# Antibody variants against a bacterial transposon-transfer assisting protein

Target sequence: MGKFTVEEVNLMCVFEGQDRKGMIADIKNVIPHIQDSEMLELAGQVLGKLENMSDEEFAEIELEAAE

Starting Fv, numbered sequentially along each chain: VH: EVQLVESGGGLVQPGGSLRLSCAASGFTLDNVLINWVRQAPGKGLEWVGEIFNWNDWEQTHYAESVKGRFTISRDDSKNSLYLQMNSLKTEDTAVYYCARFVYRDDDSDNEDDKKDPWGQGTTVTVSS VL: DIVMTQTPLSLSVTPGQPASISCKSSQSRKYELLPEGINWVLQKPGQSPQRLIYEISNRVSGVPDRFSGSGSGTDFTLKISRVEAEDVGVYYCMQQSAYSTFGQGTKLEIK

Predicted complex (target, then binder):
Amino acid sequence: MGKFTVEEVNLMCVFEGQDRKGMIADIKNVIPHIQDSEMLELAGQVLGKLENMSDEEFAEIELEAAE
Amino acid sequence: EVQLVESGGGLVQPGGSLRLSCAASGFTLDNVLINWVRQAPGKGLEWVGEIFNWNDWEQTHYAESVKGRFTISRDDSKNSLYLQMNSLKTEDTAVYYCARFVYRDDDSDNEDDKKDPWGQGTTVTVSS
Amino acid sequence: DIVMTQTPLSLSVTPGQPASISCKSSQSRKYELLPEGINWVLQKPGQSPQRLIYEISNRVSGVPDRFSGSGSGTDFTLKISRVEAEDVGVYYCMQQSAYSTFGQGTKLEIK
Repeated sequence: MGKFTVEEVNLMCVFEGQDRKGMIADIKNVIPHIQDSEMLELAGQVLGKLENMSDEEFAEIELEAAE
Repeated sequence: EVQLVESGGGLVQPGGSLRLSCAASGFTLDNVLINWVRQAPGKGLEWVGEIFNWNDWEQTHYAESVKGRFTISRDDSKNSLYLQMNSLKTEDTAVYYCARFVYRDDDSDNEDDKKDPWGQGTTVTVSS
Repeated sequence: DIVMTQTPLSLSVTPGQPASISCKSSQSRKYELLPEGINWVLQKPGQSPQRLIYEISNRVSGVPDRFSGSGSGTDFTLKISRVEAEDVGVYYCMQQSAYSTFGQGTKLEIK
């Protein structure tokens, strides 16, 4: 639903400081240039989940990298 | 053998329109990044734009110098890309190339999937 | 727009000697944790361009190992460990993003 894996949250933290639509736009701009296939798949999974949630659901997400 | 072949170049007046084609053979246009790059006479390379298709998603981007005037599209039935050029200026005079930039895939057994084909170029001349 | 500035613009090299080309971007990467799209492209005389290096340092399949790329931040370098006659041409750095740009090019000649 709005639940993301640890790796997905870590990727989303790269785009921290965006609202949902801004994050979607930034990920779309980066996807064509991701050369690593695992990173491309991860970015696509994040994009799909973001597109299937509301702005309100997005606002509830806590973005903290698990490094 | 993977190939890209451009066509449709020619002489056109300022303000005119022209459509370039980029025909692909040996690969399909799914999950590939195609760049349009131009080279004015005696000048260096200039990026014009890109088209990327991934799953059901198509993304295009354009250089600021051509945004709003040029449109990249594809026709899967002809395995081809097009560069529609409108409101042409003398500054658009160049040889136009299309090129596939290969993404790394460690699991691919097909060496043709790892090649970066560029077309031979097609010449556009915008002059009165 | 990101401006890519190459130095030198012209390079004359004795065969067998090394060559080095520098490329500097006007801005660092917006997303530091993602792979940076820095390419090196060669156009040999009378030919279409060809990509040599992608993502700063990875050789395209079939490119000889005498070509190497390096760099980070805004500073990138292409090195040729031993220049051969077939290496003549114009070398371009290219930052690849939603709004890609090429450097001015470096013409490499044999002395």

Every structure and binding outcome here comes from computation rather than measurement.

## Heavy-chain L33→I and light-chain E55→T

Is binding impaired by heavy-chain L33→I with light-chain E55→T?

Yes, predicted binding falls, so the start remains the working design. Leucine rests on target P32, while glutamate lies against target Q35 and hydrogen-bonds to its backbone. Threonine may be too short for that bond, but the variant cannot be placed reliably.

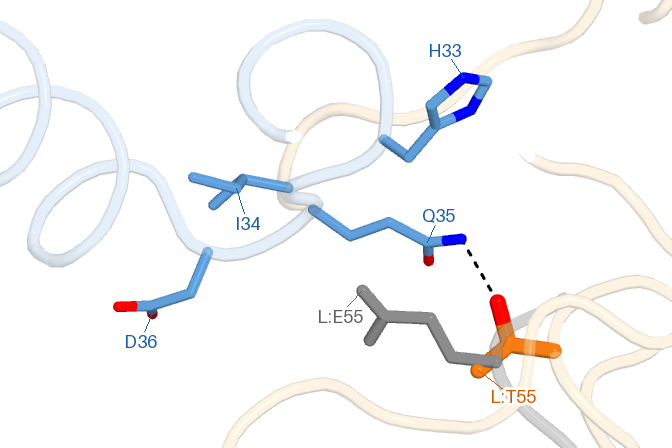
Light-chain E55→T, with the old side chain gray, the new one orange and target H33 to D36 blue. These views use one predicted model apiece and draw its polar contacts as dashes; the text goes by what most predictions agree on, which may be fewer bonds.

## Heavy-chain F52→E and W54→Y

Do heavy-chain F52→E and W54→Y weaken binding?

Yes, severely, in the prediction. Phenylalanine covers target I31 and P32, and tryptophan covers target L40 and G44. The variant's structure is uncertain, but a charge and a smaller ring plausibly suit this nonpolar surface poorly.

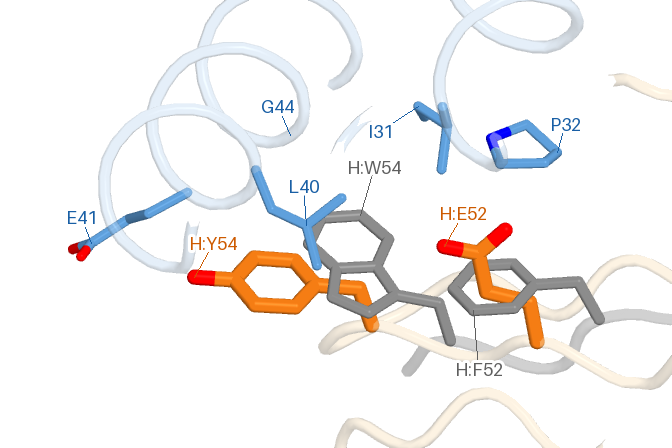
Heavy-chain F52→E and W54→Y with target I31, P32, L40 and G44.

## Heavy-chain E50→Q and Y103→W

True or false: would heavy-chain E50→Q with Y103→W outperform the working design?

False, it is expected to bind far worse. Glutamate hydrogen-bonds to target H33, while tyrosine bonds to the target's P32 backbone and touches its I34 and Q35. Either bond could suffer, though no dependable structure shows it.

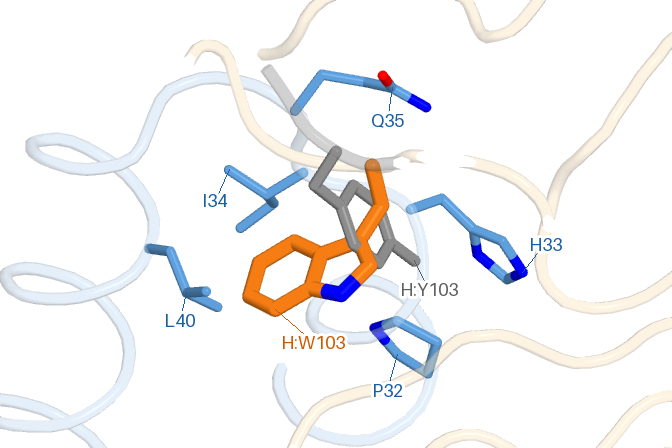
Heavy-chain Y103→W, laid onto the earlier pose, with target P32 to Q35.

## Heavy-chain L33→Y and Y103→A

How does binding fare with heavy-chain L33→Y and Y103→A?

Modelled binding is impaired. Alanine probably gives up tyrosine's contacts with target P32, I34 and Q35, and the new ring replacing leucine might crowd that proline. Without a trustworthy pose, both remain conjecture.

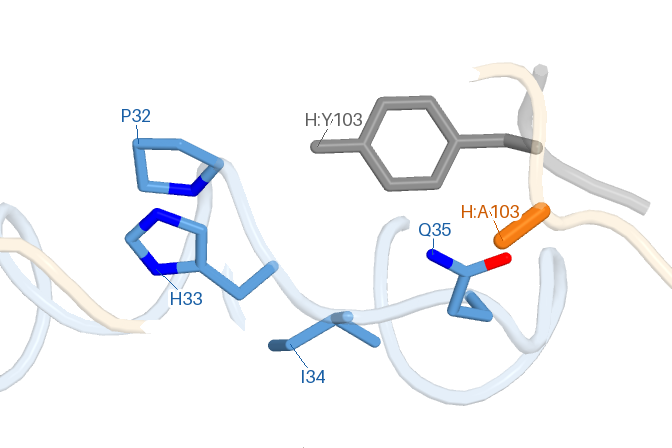
Heavy-chain Y103→A, laid onto the earlier pose, with target P32 to Q35.

## Heavy-chain Y103→R

Would heavy-chain Y103→R help or hurt the interaction?

It is predicted to help, and this variant becomes the working design. Arginine gives up the hydrogen bond to the target's P32 backbone, keeps contact with its I34 and Q35, and reaches its L40. The long, flexible side chain seems to gain more through packing than it loses with the bond. Heavy-chain W54, Q59 and H61 also add contacts.

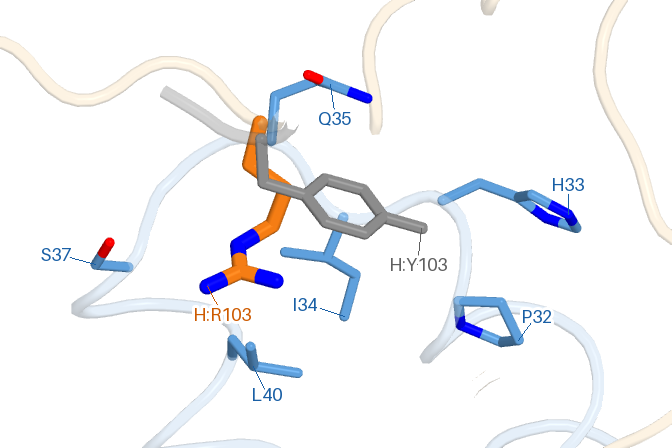
Heavy-chain Y103→R with target P32, I34, Q35 and L40.

## Heavy-chain W57→Y and R104→G

Is binding impaired by heavy-chain W57→Y with R104→G?

Not at all: computed binding is enhanced, and both mutations carry forward. Where tryptophan touches only target L47, tyrosine also meets target K28 and hydrogen-bonds to target E51. Glycine retains a backbone bond to target Q35 but sheds arginine's other contacts there. Its flexibility may let heavy-chain D105 form its new bonds to target S37. Either mutation could supply the gain.

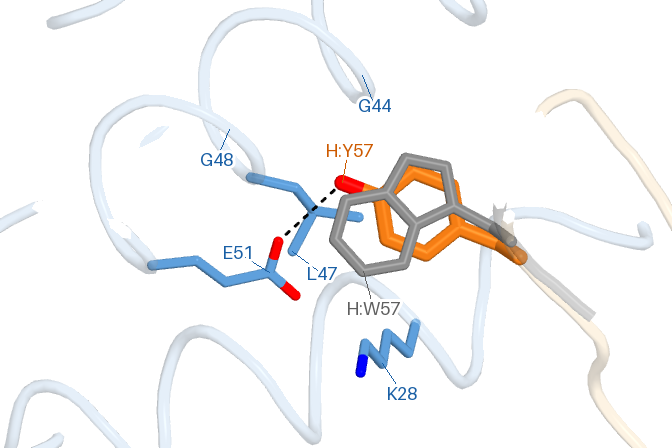
Heavy-chain W57→Y with target K28, L47 and E51.

## Heavy-chain R103→H and light-chain Y31→E

Do heavy-chain R103→H and light-chain Y31→E weaken binding?

Yes, they are predicted to. Histidine trades packing against the target's Q35 and L40 for backbone bonds to its P32 and I34. Tyrosine covers target V14, F15 and V30 and bonds to target D26, whereas glutamate only grazes V30. A second acid near that aspartate is probably unwelcome too.

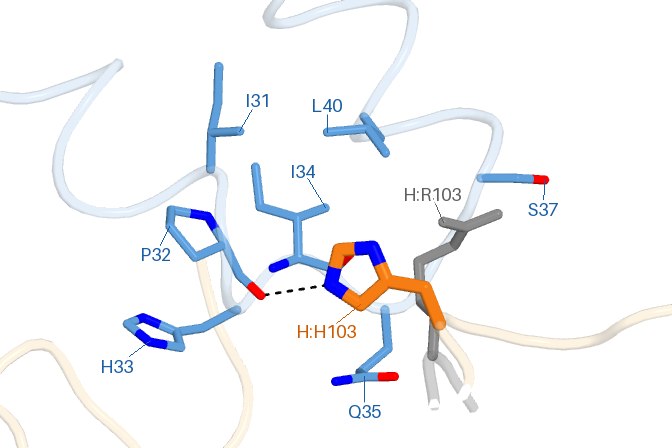
Heavy-chain R103→H with target P32, I34, Q35 and L40.

## Heavy-chain D105→L and light-chain Y31→Q

True or false: would heavy-chain D105→L with light-chain Y31→Q beat the working design?

False, its modelled binding is far poorer. Leucine removes a like charge beside target D36 but forfeits the hydrogen bonds to target S37. Glutamine keeps only target V30 from tyrosine's patch. These losses apparently outweigh any relief from repulsion.

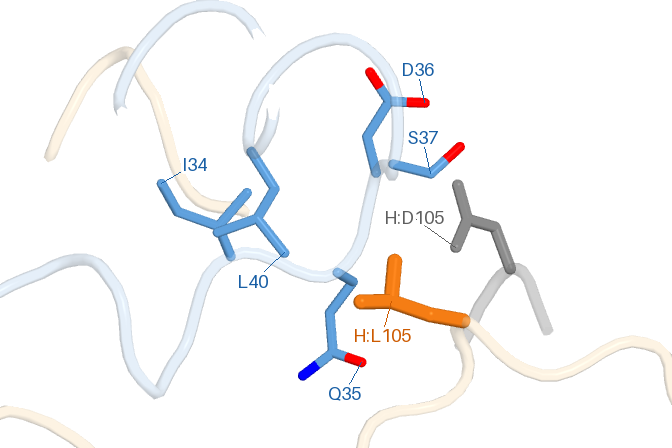
Heavy-chain D105→L with target Q35, D36 and S37.

## Heavy-chain Y57→N and Q59→D

What happens to binding with heavy-chain Y57→N and Q59→D?

It declines in the prediction. Asparagine holds none of tyrosine's contacts with target K28, L47 and E51, and aspartate only brushes target K28 and P32, where glutamine sits closely. Both replacements look too short.

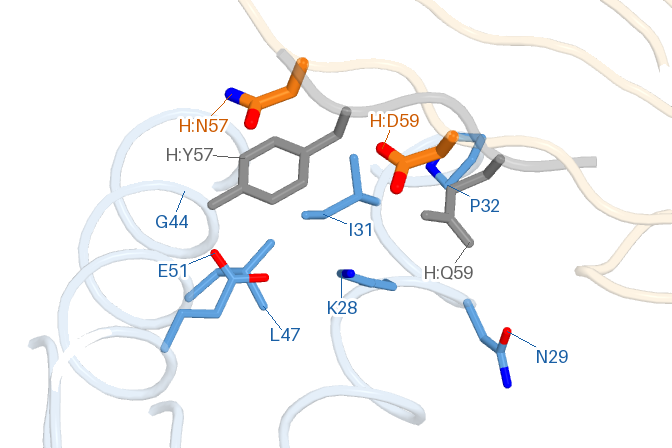
Heavy-chain Y57→N and Q59→D with target K28, P32, L47 and E51.

## Heavy-chain L33→M and Y57→W

Would heavy-chain L33→M with Y57→W help or hurt?

The pair is expected to hurt. Methionine meets target P32 as leucine does, while tryptophan keeps target L47 but loses the target's K28 and E51. That suggests tryptophan is the cost, although methionine may contribute.

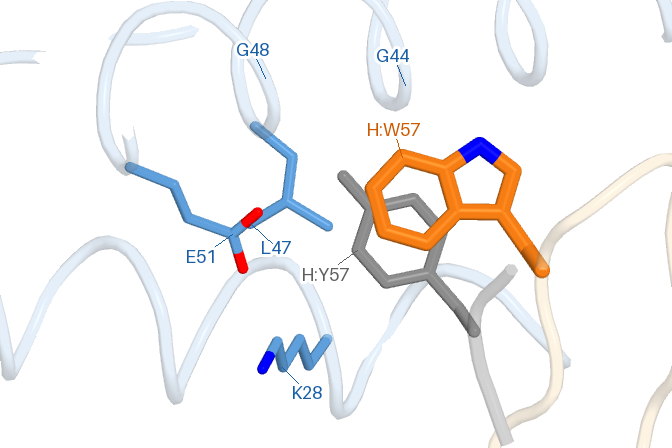
Heavy-chain Y57→W with target K28, L47 and E51.

## Light-chain L33→F

Is binding impaired by light-chain L33→F?

Yes, computed binding drops. Leucine touches only target V14, and phenylalanine adds target L11, F15, I34 and M39, so the local contacts do not explain the result. However, heavy-chain E50, R103 and D105 lose packing against target H33, L40 and S37, respectively. The larger ring may shift the whole antibody.

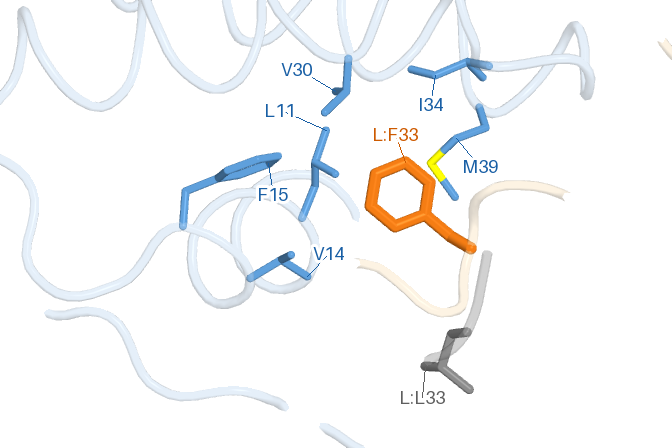
Light-chain L33→F, with the old binder laid onto the new pose, beside target L11, V14, F15 and M39.

## Heavy-chain Y57→K and light-chain A98→N

Do heavy-chain Y57→K and light-chain A98→N weaken binding?

Yes, according to the prediction. Lysine scarcely reaches target E51 despite their opposite charges, and tyrosine's packing against target K28 and L47 disappears. Asparagine loses alanine's contact with target N29. A new salt bridge from light-chain K30 to target D26 apparently cannot compensate.

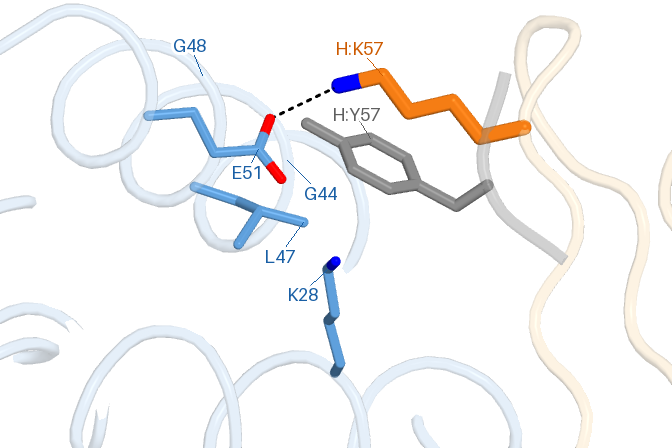
Heavy-chain Y57→K with target K28, L47 and E51.

## Heavy-chain E50→D and light-chain Y31→H

True or false: would heavy-chain E50→D with light-chain Y31→H outperform the working design?

False, predicted binding is much weaker. Aspartate, one carbon shorter than glutamate, loses the hydrogen bond to target H33. Histidine merely skims target V14 and V30, without tyrosine's bond to target D26. Keeping a charge or a ring seems insufficient when reach shrinks.

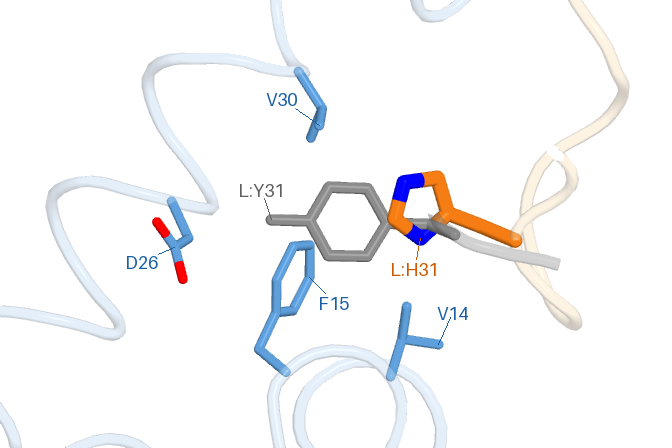
Light-chain Y31→H with target V14, F15, D26 and V30.

## Heavy-chain R103→Y

How does binding respond to heavy-chain R103→Y?

Modelled binding worsens, so arginine stays. Tyrosine keeps target Q35 but misses target L40, and heavy-chain G104 and D105 each lose a hydrogen bond. This lone reversal supports the idea that arginine's reach matters.

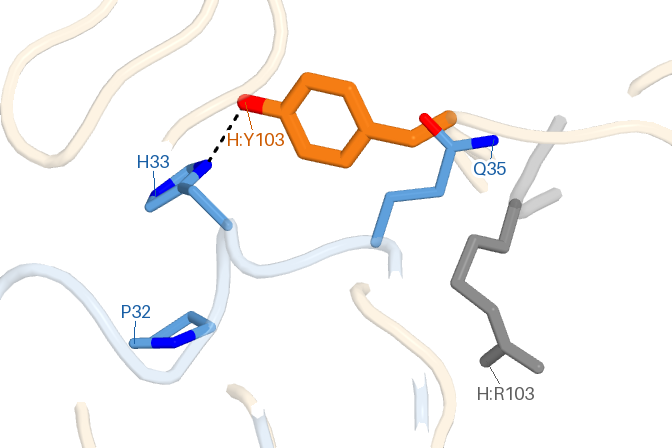
Heavy-chain R103→Y, with the old binder laid onto the new pose, beside target P32, H33 and Q35.

## Heavy-chain Y57→L and V102→S

Would heavy-chain Y57→L with V102→S help or hurt?

They help in the prediction, and both join the working design. Leucine loses the bond to target E51 but adds target I31 to the K28 and L47 contacts, suggesting that nonpolar fit matters more here. Serine, like valine, hardly meets target Q35, yet it could act through its loop, where heavy-chain D105 rearranges its bonding to target S37.

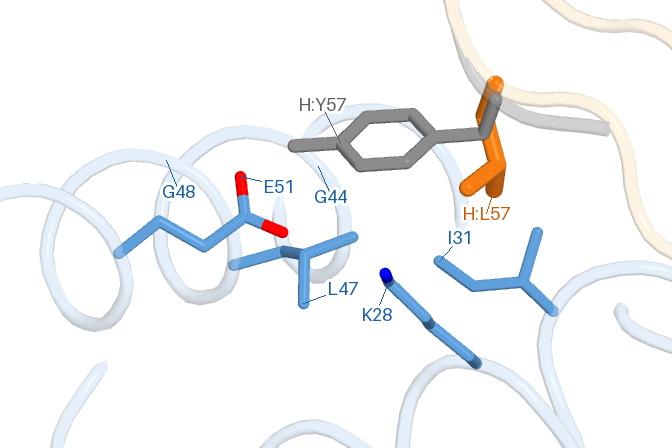
Heavy-chain Y57→L with target K28, I31, L47 and E51.

## Heavy-chain L57→V and light-chain Y54→R

Is binding impaired by heavy-chain L57→V with light-chain Y54→R?

Yes, it is predicted to suffer, and neither mutation is kept. The shorter valine loses target K28 and only grazes target I31 and L47. Arginine makes faint contact with target Q35, where tyrosine sits firmly. Looser packing at either site could be responsible.

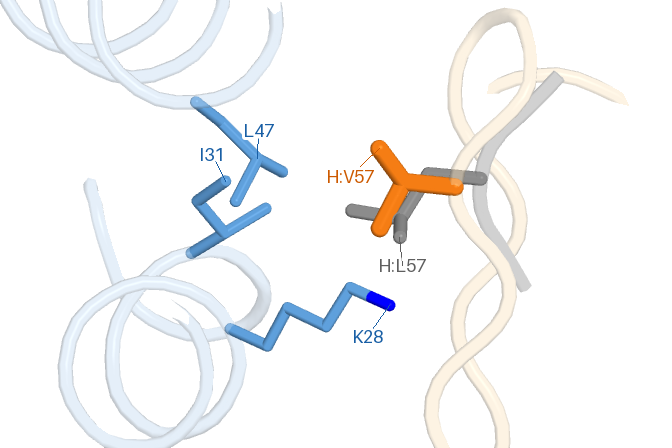
Heavy-chain L57→V with target K28, I31 and L47.

## The final design and what the target wants

The best design carries heavy-chain W57→L, V102→S, Y103→R and R104→G. It has a confidently modelled interface and is predicted to bind far better than the start.

Final sequence: VH: EVQLVESGGGLVQPGGSLRLSCAASGFTLDNVLINWVRQAPGKGLEWVGEIFNWNDLEQTHYAESVKGRFTISRDDSKNSLYLQMNSLKTEDTAVYYCARFSRGDDDSDNEDDKKDPWGQGTTVTVSS VL: DIVMTQTPLSLSVTPGQPASISCKSSQSRKYELLPEGINWVLQKPGQSPQRLIYEISNRVSGVPDRFSGSGSGTDFTLKISRVEAEDVGVYYCMQQSAYSTFGQGTKLEIK

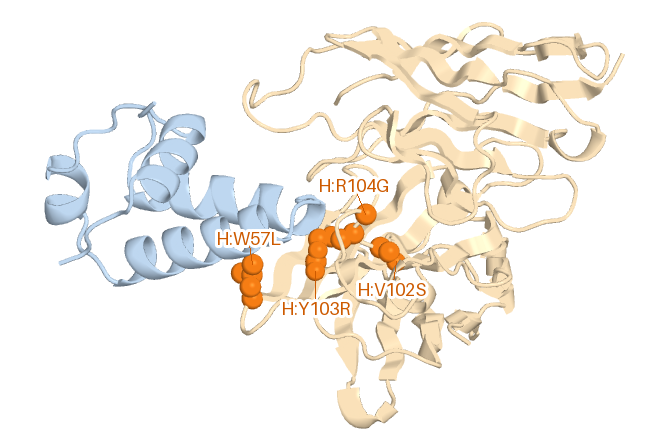
The final complex, with the target pale blue, the binder pale orange and side chains that differ from the start as orange spheres.

The predictions favor a binder that surrounds the target's P32 to Q35 stretch and covers the nonpolar helix surfaces nearby. On the heavy chain, the clearest preference is arginine over tyrosine at 103, reaching target L40. Paired mutations point less firmly to leucine at 57 against target K28, I31 and L47, large aromatics at 52 and 54, and glutamate at 50 for target H33. They also favor a loop in which heavy-chain G104 and D105 bond to target Q35 and S37.

On the light chain, the predictions favor tyrosine at 31, which combines nonpolar packing with a bond to target D26, although it is never changed alone. At light-chain 33 they prefer leucine to phenylalanine.

They argue against shortening side chains that carry the interface, putting charges on nonpolar patches, and adding bulk that gains local contacts while loosening others.